Fitting a minibinder to a DUF5318 protein

How can a small protein cover exposed hydrocarbon side chains without stranding the charged and polar groups beside them? That is the problem posed by this site on the DUF5318 domain-containing protein from Acidithrix, where helices, strands and loops form a chemically mixed surface. The starting binder, 85 residues long, meets it with strands and loops. All structures and outcomes here are computed by a predictive model, and none is measured.

Target: MERQSKIDISGVNERTVDFVLARRALLRAFGRGEVLKTEICDAQPELMRAALNLGKPKSSICPICRDTKLVSVYFAFGPKLPAHGRCLNSESEIDSILSRHIDAKVYEVEVCLNCKWNHLDRLLAPFVFGEESA

Starting binder: EIKVKVKEKDGRIIIDIKLPDGTKIRIEFDKKKFKPFPFSNRFYFYFFRVKKKNYALLLFRSKKYFFIEIVSSDETSFFKVEKEQ

This is the structural model for those sequences.
């Protein structure tokens, strides 16, 4: 438990969005040979560096290589944040960003340091970045 | 229920969405203008708002398929769309 061990966004926003359905479907497609390992074990070097340096261990094991525990990496994007995003290094920093009502969105990405599997797991505080186009 | 059609043309991914109330939305991802989320070449993310309801769309693509998840405050819709018809 991480608390500020666990991010609680119910007091800030209505929901956390998770992408369990997409993850499940992708893994099924991989198991059926419809998606290649090279298509899903494709974490870019910058993501791998963030995972290595700032990754937070998960209890779950990589679903592809089945050999290494996954890590979580957190990125914040928002109107008052750098366009390339800010990689967050602690739960207190995540809490600070979400508590300040900066209209920031925080993305939780799982990464396998062994095979480069990666997936967007959750979106924290998903609103208020308005759509600029139609 | 939400309905989705997806196609790729000229380096653009075009997603047509029909909401249950009949509202139609077109989202165009130009790969040259959209930075993949985050440091990935296969995830695209789009937020939109219709009649005071917020939606988040995650698009993941592979060689054969588009995988689309559309999430709102109270529902999730998922689509696996084969690229060639």

Each round makes one or two substitutions in the binder and compares the result with the parent sequence, the best design up to that point.

1. Problem: The binder's loop residue Arg42 forms a salt bridge with the target's Asp42 and hydrogen-bonds to the backbone of Glu39, Ile40 and Asn118. What does glutamate in place of Arg42 do? Solution: The design ranks worse and is set aside. Glutamate only grazes the target's Glu39 and Asp42, and the binder shifts position. An acid probably suits this spot poorly, since it faces other acids and cannot donate hydrogen bonds to backbone carbonyls.

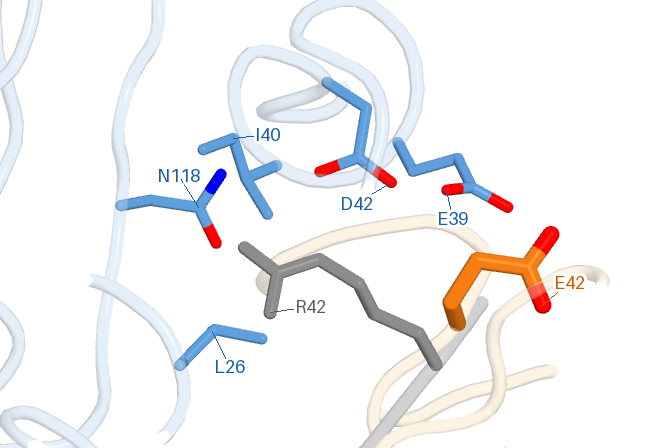
Glutamate in place of Arg42, near target Glu39, Ile40, Asp42 and Asn118, with the old side chain gray, the new one orange and target residues blue. These views use one predicted model apiece and draw its polar contacts as dashes; the text follows the consensus of the predictions, so the two can differ.

2. Problem: The binder's Lys64 brushes the target's Glu34, while Phe67, on a strand, rests against Ala25, Ala29 and Val35. What follows from glutamate in place of Lys64 and methionine in place of Phe67? Solution: The result is expected to be a weaker binder and is dropped. Glutamate finds no steady partner, and methionine keeps only the target's Ala29. Thinner coverage of that patch may be responsible, though the charge reversal could also matter.

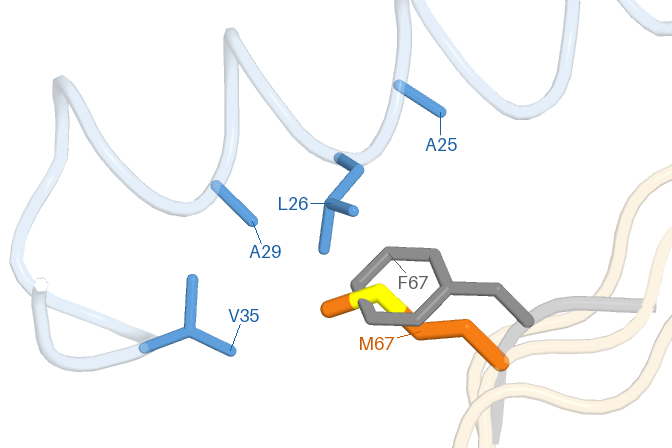
Methionine in place of Phe67, with target Ala25, Leu26, Ala29 and Val35.

3. Problem: The binder's loop residue Pro38 lies against the target's Phe75, Phe77 and Val109, whereas Ala56 has no steady contact. How do isoleucine in place of Pro38 and tryptophan in place of Ala56 fare? Solution: They rank worse, and the parent sequence stays. Tryptophan reaches the target's Val17 and Leu123, but isoleucine trades the hydrophobic patch for Glu46. Proline may help shape this loop, although the pairing leaves the cause open.

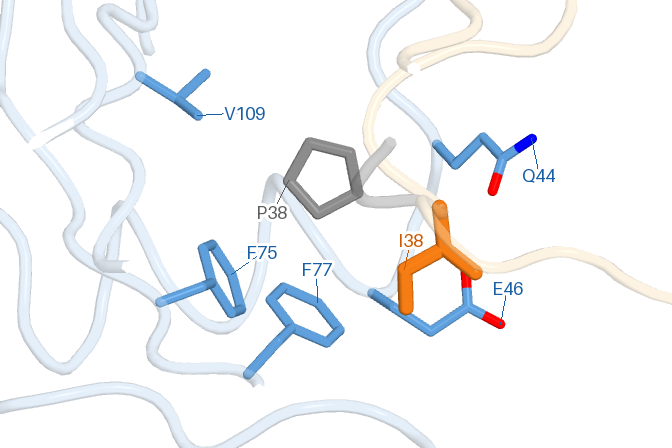
Isoleucine in place of Pro38, with target Glu46, Phe75, Phe77 and Val109.

4. Problem: The binder's loop residue Phe39 touches the target's Gln44, Glu46, Leu47 and Phe75, and Phe67 covers Ala25, Ala29 and Val35. What about glutamine in place of Phe39 with methionine in place of Phe67? Solution: This design ranks far worse and is discarded. The binder moves, leaving glutamine against the target's Leu47 and Phe75 and methionine against Leu26. Methionine at 67 has now appeared in two losing pairs, which casts suspicion on it without isolating it.

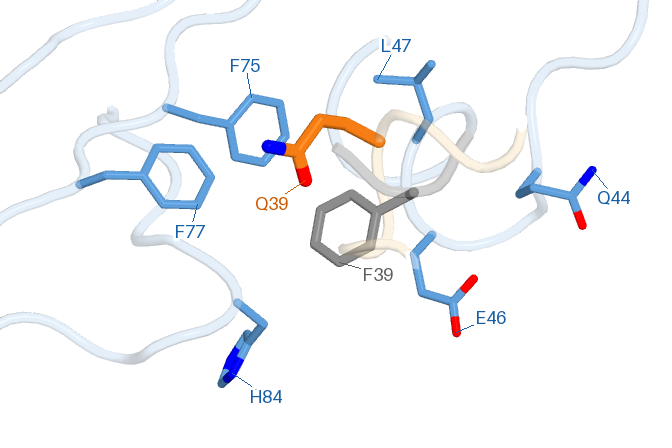
Glutamine in place of Phe39, with target Gln44, Glu46, Leu47 and Phe75.

5. Problem: On the binder's strands, Phe47 meets the target's Lys105 and Leu123, and Phe78 meets Leu21, Ala22 and Ala25. What comes of tryptophan in place of Phe47 and tyrosine in place of Phe78? Solution: A weaker binder is expected, so neither is kept. Tryptophan adds the target's Val17, while tyrosine loses Leu21. That loss may outweigh the gain, but the contacts give no clear explanation.

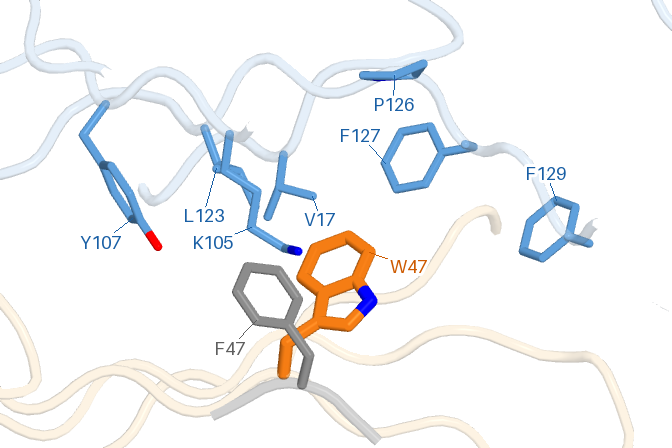
Tryptophan in place of Phe47, with target Val17, Lys105 and Leu123.

6. Problem: The binder's strand residue Leu58 sits against the target's Phe19 and Leu120. Does methionine in place of Leu58 matter? Solution: The ranking is about the same, and leucine stays. Methionine holds the target's Phe19 but lets go of Leu120. Either hydrophobic side chain appears adequate here.

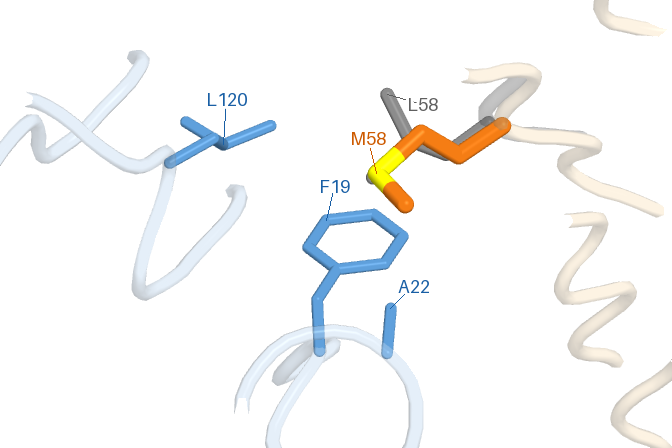
Methionine in place of Leu58, with target Phe19, Ala22 and Leu120.

7. Problem: The binder's Phe39 lies along the target's Gln44, Glu46, Leu47 and Phe75, and Phe47 along Lys105 and Leu123. What happens with glycine in place of Phe39 and glutamate in place of Phe47? Solution: The design ranks better and becomes the parent sequence. Glycine makes a backbone-to-backbone hydrogen bond with the target's Gln44. Glutamate forms a salt bridge with Lys105, hydrogen-bonds to the backbone of Phe127 and touches Phe129. Well-matched polar bonds seem to repay the loss of both rings, though neither substitution can claim the credit alone.

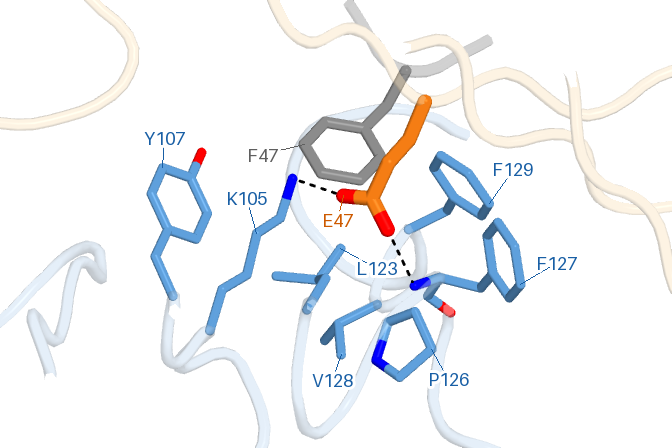
Glutamate in place of Phe47, with target Lys105, Tyr107, Phe127 and Phe129.

8. Problem: In the binder's loop, Phe37 now contacts the target's Phe75, Val109 and Leu120. What is the effect of tyrosine in place of Phe37? Solution: It ranks about level and is not adopted. Tyrosine keeps those neighbors, adds the target's Leu47 and hydrogen-bonds to Asn118. The new bond may merely offset the cost of taking a hydroxyl out of water.

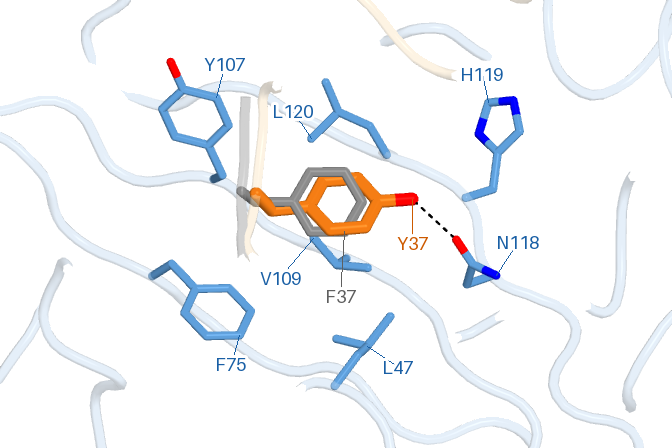
Tyrosine in place of Phe37, with target Leu47, Phe75, Val109, Asn118 and Leu120.

9. Problem: The binder's strand residue Phe43 leans on the target's His119. How does glutamine in place of Phe43 compare? Solution: It is expected to give a stronger binder and is carried forward. Glutamine still touches the target's His119, and it hydrogen-bonds to Asn118 and the backbone of Leu120. Its amide probably satisfies polar groups that the ring could only cover. Nearby, the binder's Glu47 gains a hydrogen bond to the target's Tyr107.

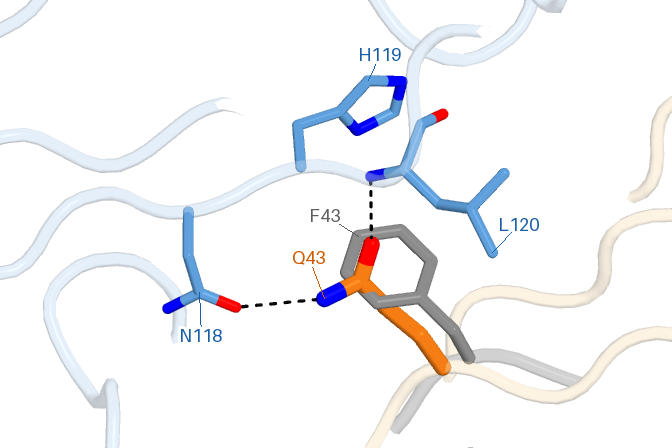
Glutamine in place of Phe43, with target Asn118, His119 and Leu120.

10. Problem: From the binder's strands, Arg49 skims the target's Val128, Phe129 and Ala134, and Tyr55 skims Phe127. What results from tyrosine in place of Arg49 and arginine in place of Tyr55? Solution: The pair ranks far worse and is abandoned. The new tyrosine meets the target's Gly130 and Glu131, and the new arginine has no lasting contact. Elsewhere, binder Phe45 parts from target Phe77, and binder Glu47 loses its bond to target Tyr107. The damage may be indirect, since the old contacts were so faint.

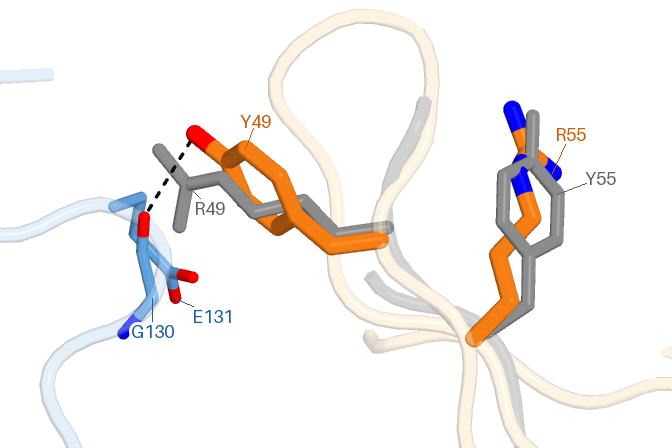
Tyrosine in place of Arg49 and arginine in place of Tyr55, near target Gly130 and Glu131, with the old binder overlaid on the new pose.

11. Problem: The binder's Gln43 bonds to the target's Asn118 and Leu120, while Phe60, on a strand, touches Leu26 and Ile40. What do arginine in place of Gln43 and tryptophan in place of Phe60 bring? Solution: A much weaker binder is expected, and the parent sequence stands. The new arginine pairs with the target's Asp42 and bonds to the Asn118 backbone, while tryptophan keeps only Leu26. The binder shifts, and its Arg42 loses hold of the target's Ile40. The larger side chains may crowd that arginine.

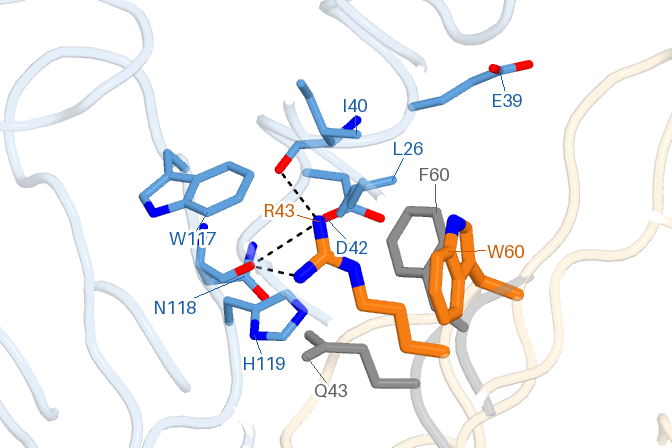
Arginine in place of Gln43 and tryptophan in place of Phe60, with target Leu26, Ile40, Asp42 and Asn118.

12. Problem: On the binder's strands, Phe45 contacts the target's Phe77, Tyr107 and Leu120, and Asn54 contacts Phe127. What changes with methionine in place of Phe45 and phenylalanine in place of Asn54? Solution: The ranking hardly moves, so both are left behind. Methionine settles against the target's Phe19, Tyr107 and Leu123, and phenylalanine against Leu123, Val128 and Phe129. Binder Glu47 loses its bond to target Tyr107, so gains and losses may cancel.

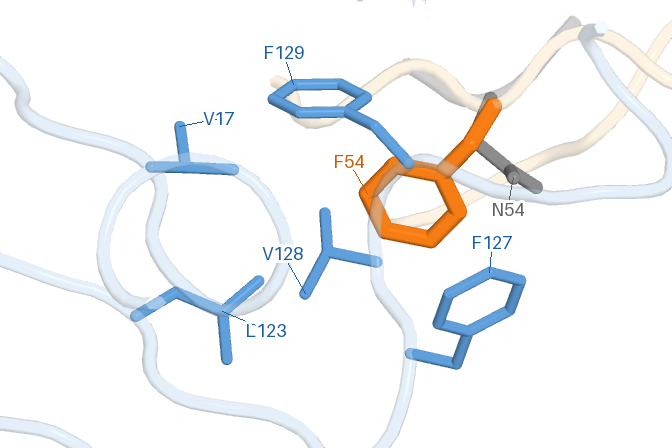
Phenylalanine in place of Asn54, with target Leu123, Phe127, Val128 and Phe129.

13. Problem: The binder's Arg42 bonds to the target's Glu39, Ile40, Asp42 and Asn118. Where does leucine in place of Arg42 leave the design? Solution: It ranks far worse, and arginine is retained. Leucine touches only the target's Glu39, with no salt bridge or hydrogen bonds. Together with round 1, this suggests that the site needs arginine's positive charge and hydrogen-bond donors.

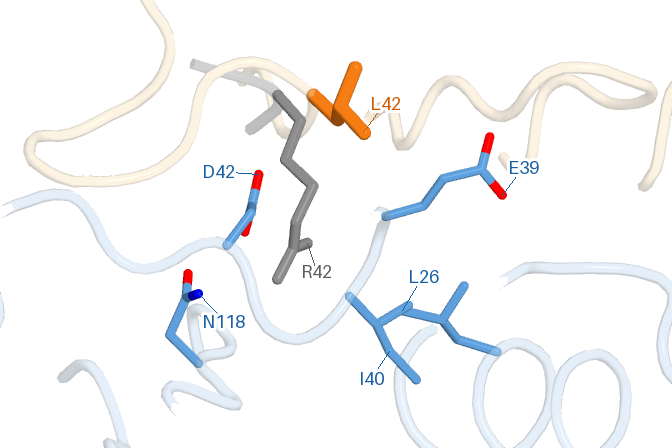
Leucine in place of Arg42, with target Glu39, Ile40, Asp42 and Asn118.

14. Problem: The binder's Phe60 rests on the target's Leu26 and Ile40. What does isoleucine in place of Phe60 do? Solution: The design ranks better and takes over as the parent sequence. Isoleucine keeps only the target's Leu26, and binder Asn41 now reaches target Gln44. The contacts do not readily explain the gain. A smaller, branched side chain that suits a strand may simply fit more easily, which agrees with tryptophan's presence in the losing pair of round 11.

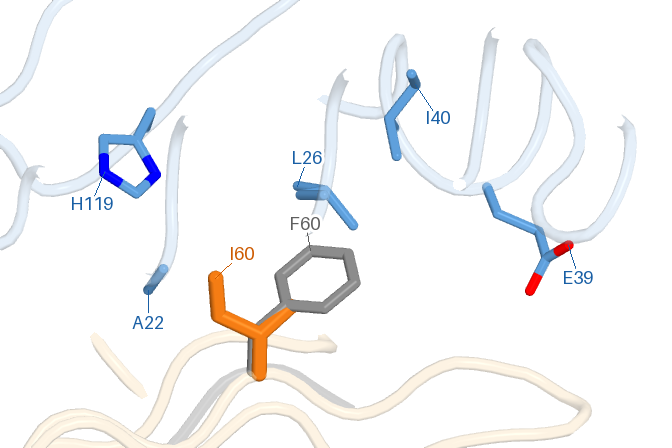
Isoleucine in place of Phe60, with target Ala22, Leu26 and Ile40.

15. Problem: The binder's loop residue Asn41 touches the target's Gln44, and Phe45 touches Phe77, Tyr107 and Leu120. How do proline in place of Asn41 and valine in place of Phe45 perform? Solution: Predicted binding is about unchanged, and neither is adopted. Proline keeps the target's Gln44, and valine keeps Tyr107 and Leu120. As in round 12, a ring seems optional at position 45.

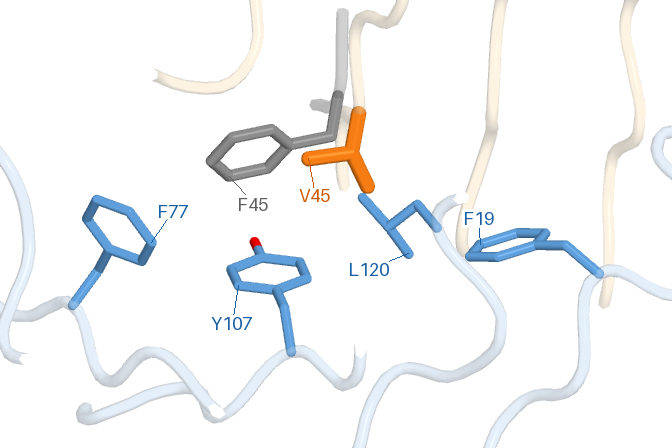
Valine in place of Phe45, with target Phe77, Tyr107 and Leu120.

16. Problem: The binder's Asn41 still lies beside the target's Gln44. What does proline in place of Asn41 do alone? Solution: It ranks about the same, so asparagine remains. Proline touches the target's Asp42 and Gln44. The loop apparently tolerates it, which also suggests that valine had little effect in round 15.

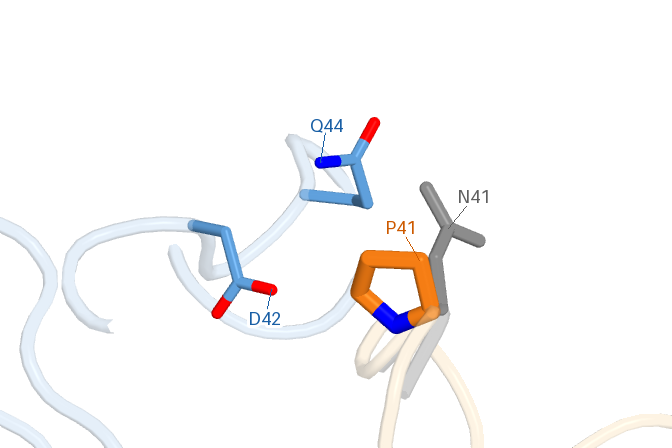
Proline in place of Asn41, with target Asp42 and Gln44.

17. Problem: The binder's Phe37 now contacts the target's Phe75, Phe77, Tyr107, Val109 and Leu120, and Arg42 bonds to Glu39, Ile40, Asp42 and Asn118. What follows from methionine in place of Phe37 and phenylalanine in place of Arg42? Solution: This is expected to be a weaker binder and is set aside. Methionine retains the target's Tyr107 and Leu120, while phenylalanine lies against Ile40 and Asp42 without polar bonds. Rounds 1 and 13 make the missing arginine the likelier cause.

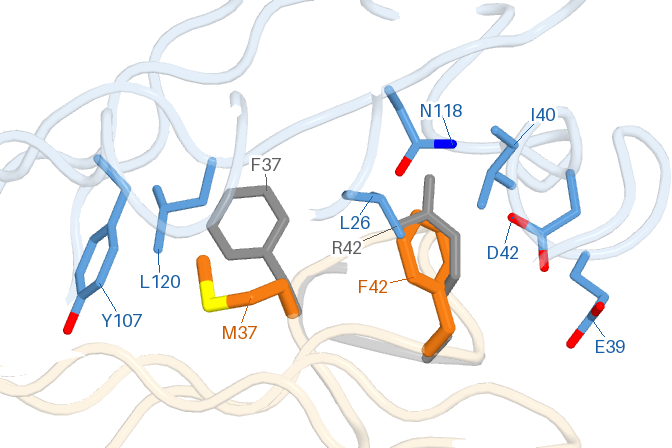
Methionine in place of Phe37 and phenylalanine in place of Arg42, with target Ile40, Asp42, Tyr107 and Leu120.

18. Problem: The binder's Phe37 spans the target's Phe75, Phe77, Tyr107, Val109 and Leu120. What is the effect of leucine in place of Phe37? Solution: The two designs rank about equally, and phenylalanine stays. Leucine holds only the target's Leu120. The ring's wider contacts therefore seem to contribute less than their extent suggests.

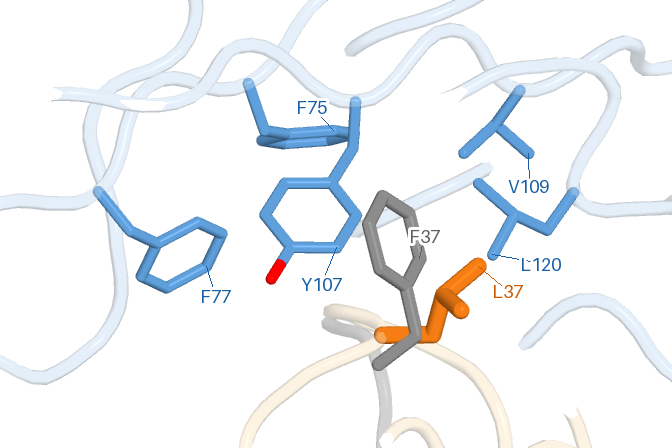
Leucine in place of Phe37, with target Phe75, Phe77, Tyr107, Val109 and Leu120.

19. Problem: The binder's Pro38 sits on the target's Phe75 and Phe77, while Gln43 touches His119 and bonds to Asn118 and Leu120. What comes of asparagine in place of Pro38 and aspartate in place of Gln43? Solution: The design ranks worse and is not kept. Asparagine meets the target's Glu46 and Phe75, and aspartate only brushes Leu120. Shorter than glutamine and lacking its donor group, aspartate probably cannot make the same bonds, though losing proline may also count.

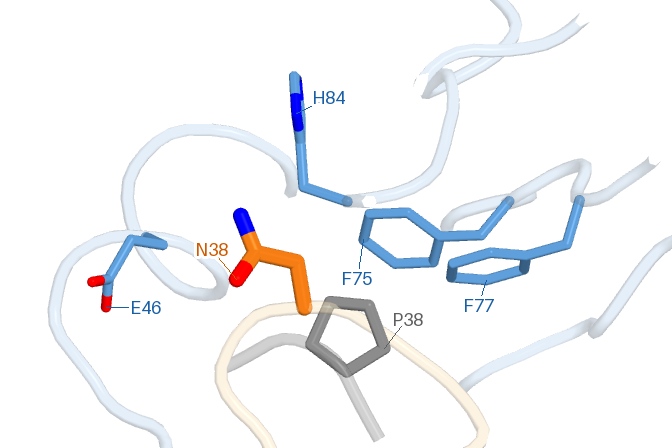
Asparagine in place of Pro38, with target Glu46, Phe75 and Phe77.

The best design overall comes from round 14 and carries glycine in place of Phe39, glutamine in place of Phe43, glutamate in place of Phe47 and isoleucine in place of Phe60. It ranks far better than the starting binder, and its interface is predicted with confidence.

Final binder: EIKVKVKEKDGRIIIDIKLPDGTKIRIEFDKKKFKPFPGSNRQYFYEFRVKKKNYALLLIRSKKYFFIEIVSSDETSFFKVEKEQ

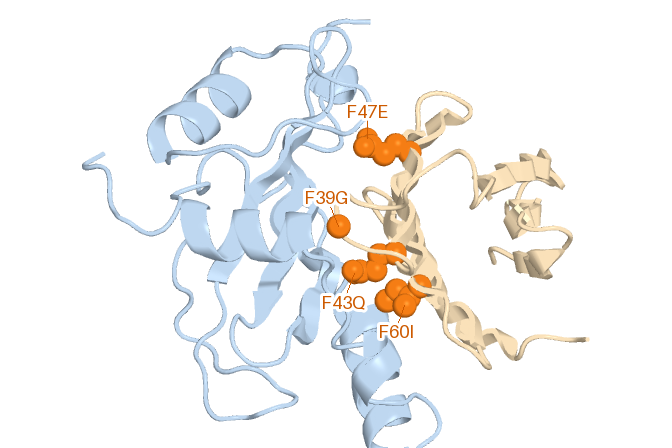
The whole final complex, with the target pale blue, the binder pale orange and side chains that differ from the start as orange spheres.

For this target, the predictions favor precise polar bonds alongside moderate hydrophobic cover. The clearest preference is for arginine at binder position 42, engaging the target's Asp42 and nearby backbone. Next to it, a neutral amide at 43 suits the target's Asn118 and Leu120 backbone. Glycine at 39, bonded to the target's Gln44, and glutamate at 47, facing Lys105 and Tyr107, are favored as a pair.

Among hydrophobic positions, isoleucine is preferred to phenylalanine at 60, against the target's Leu26. Binder positions 37, 45 and 58, around the target's Leu120, accept more than one largely nonpolar side chain. Pro38, Phe67 and Phe78 in the binder seem worth keeping, though they were changed only in pairs.

The predictions argue against acidic or hydrophobic side chains at 42. On evidence from pairs alone, they also discourage charge at 43, tryptophan at 47 or 60, and exchanging the residues at 49 and 55. Extra contact by itself is no reliable route to stronger predicted binding.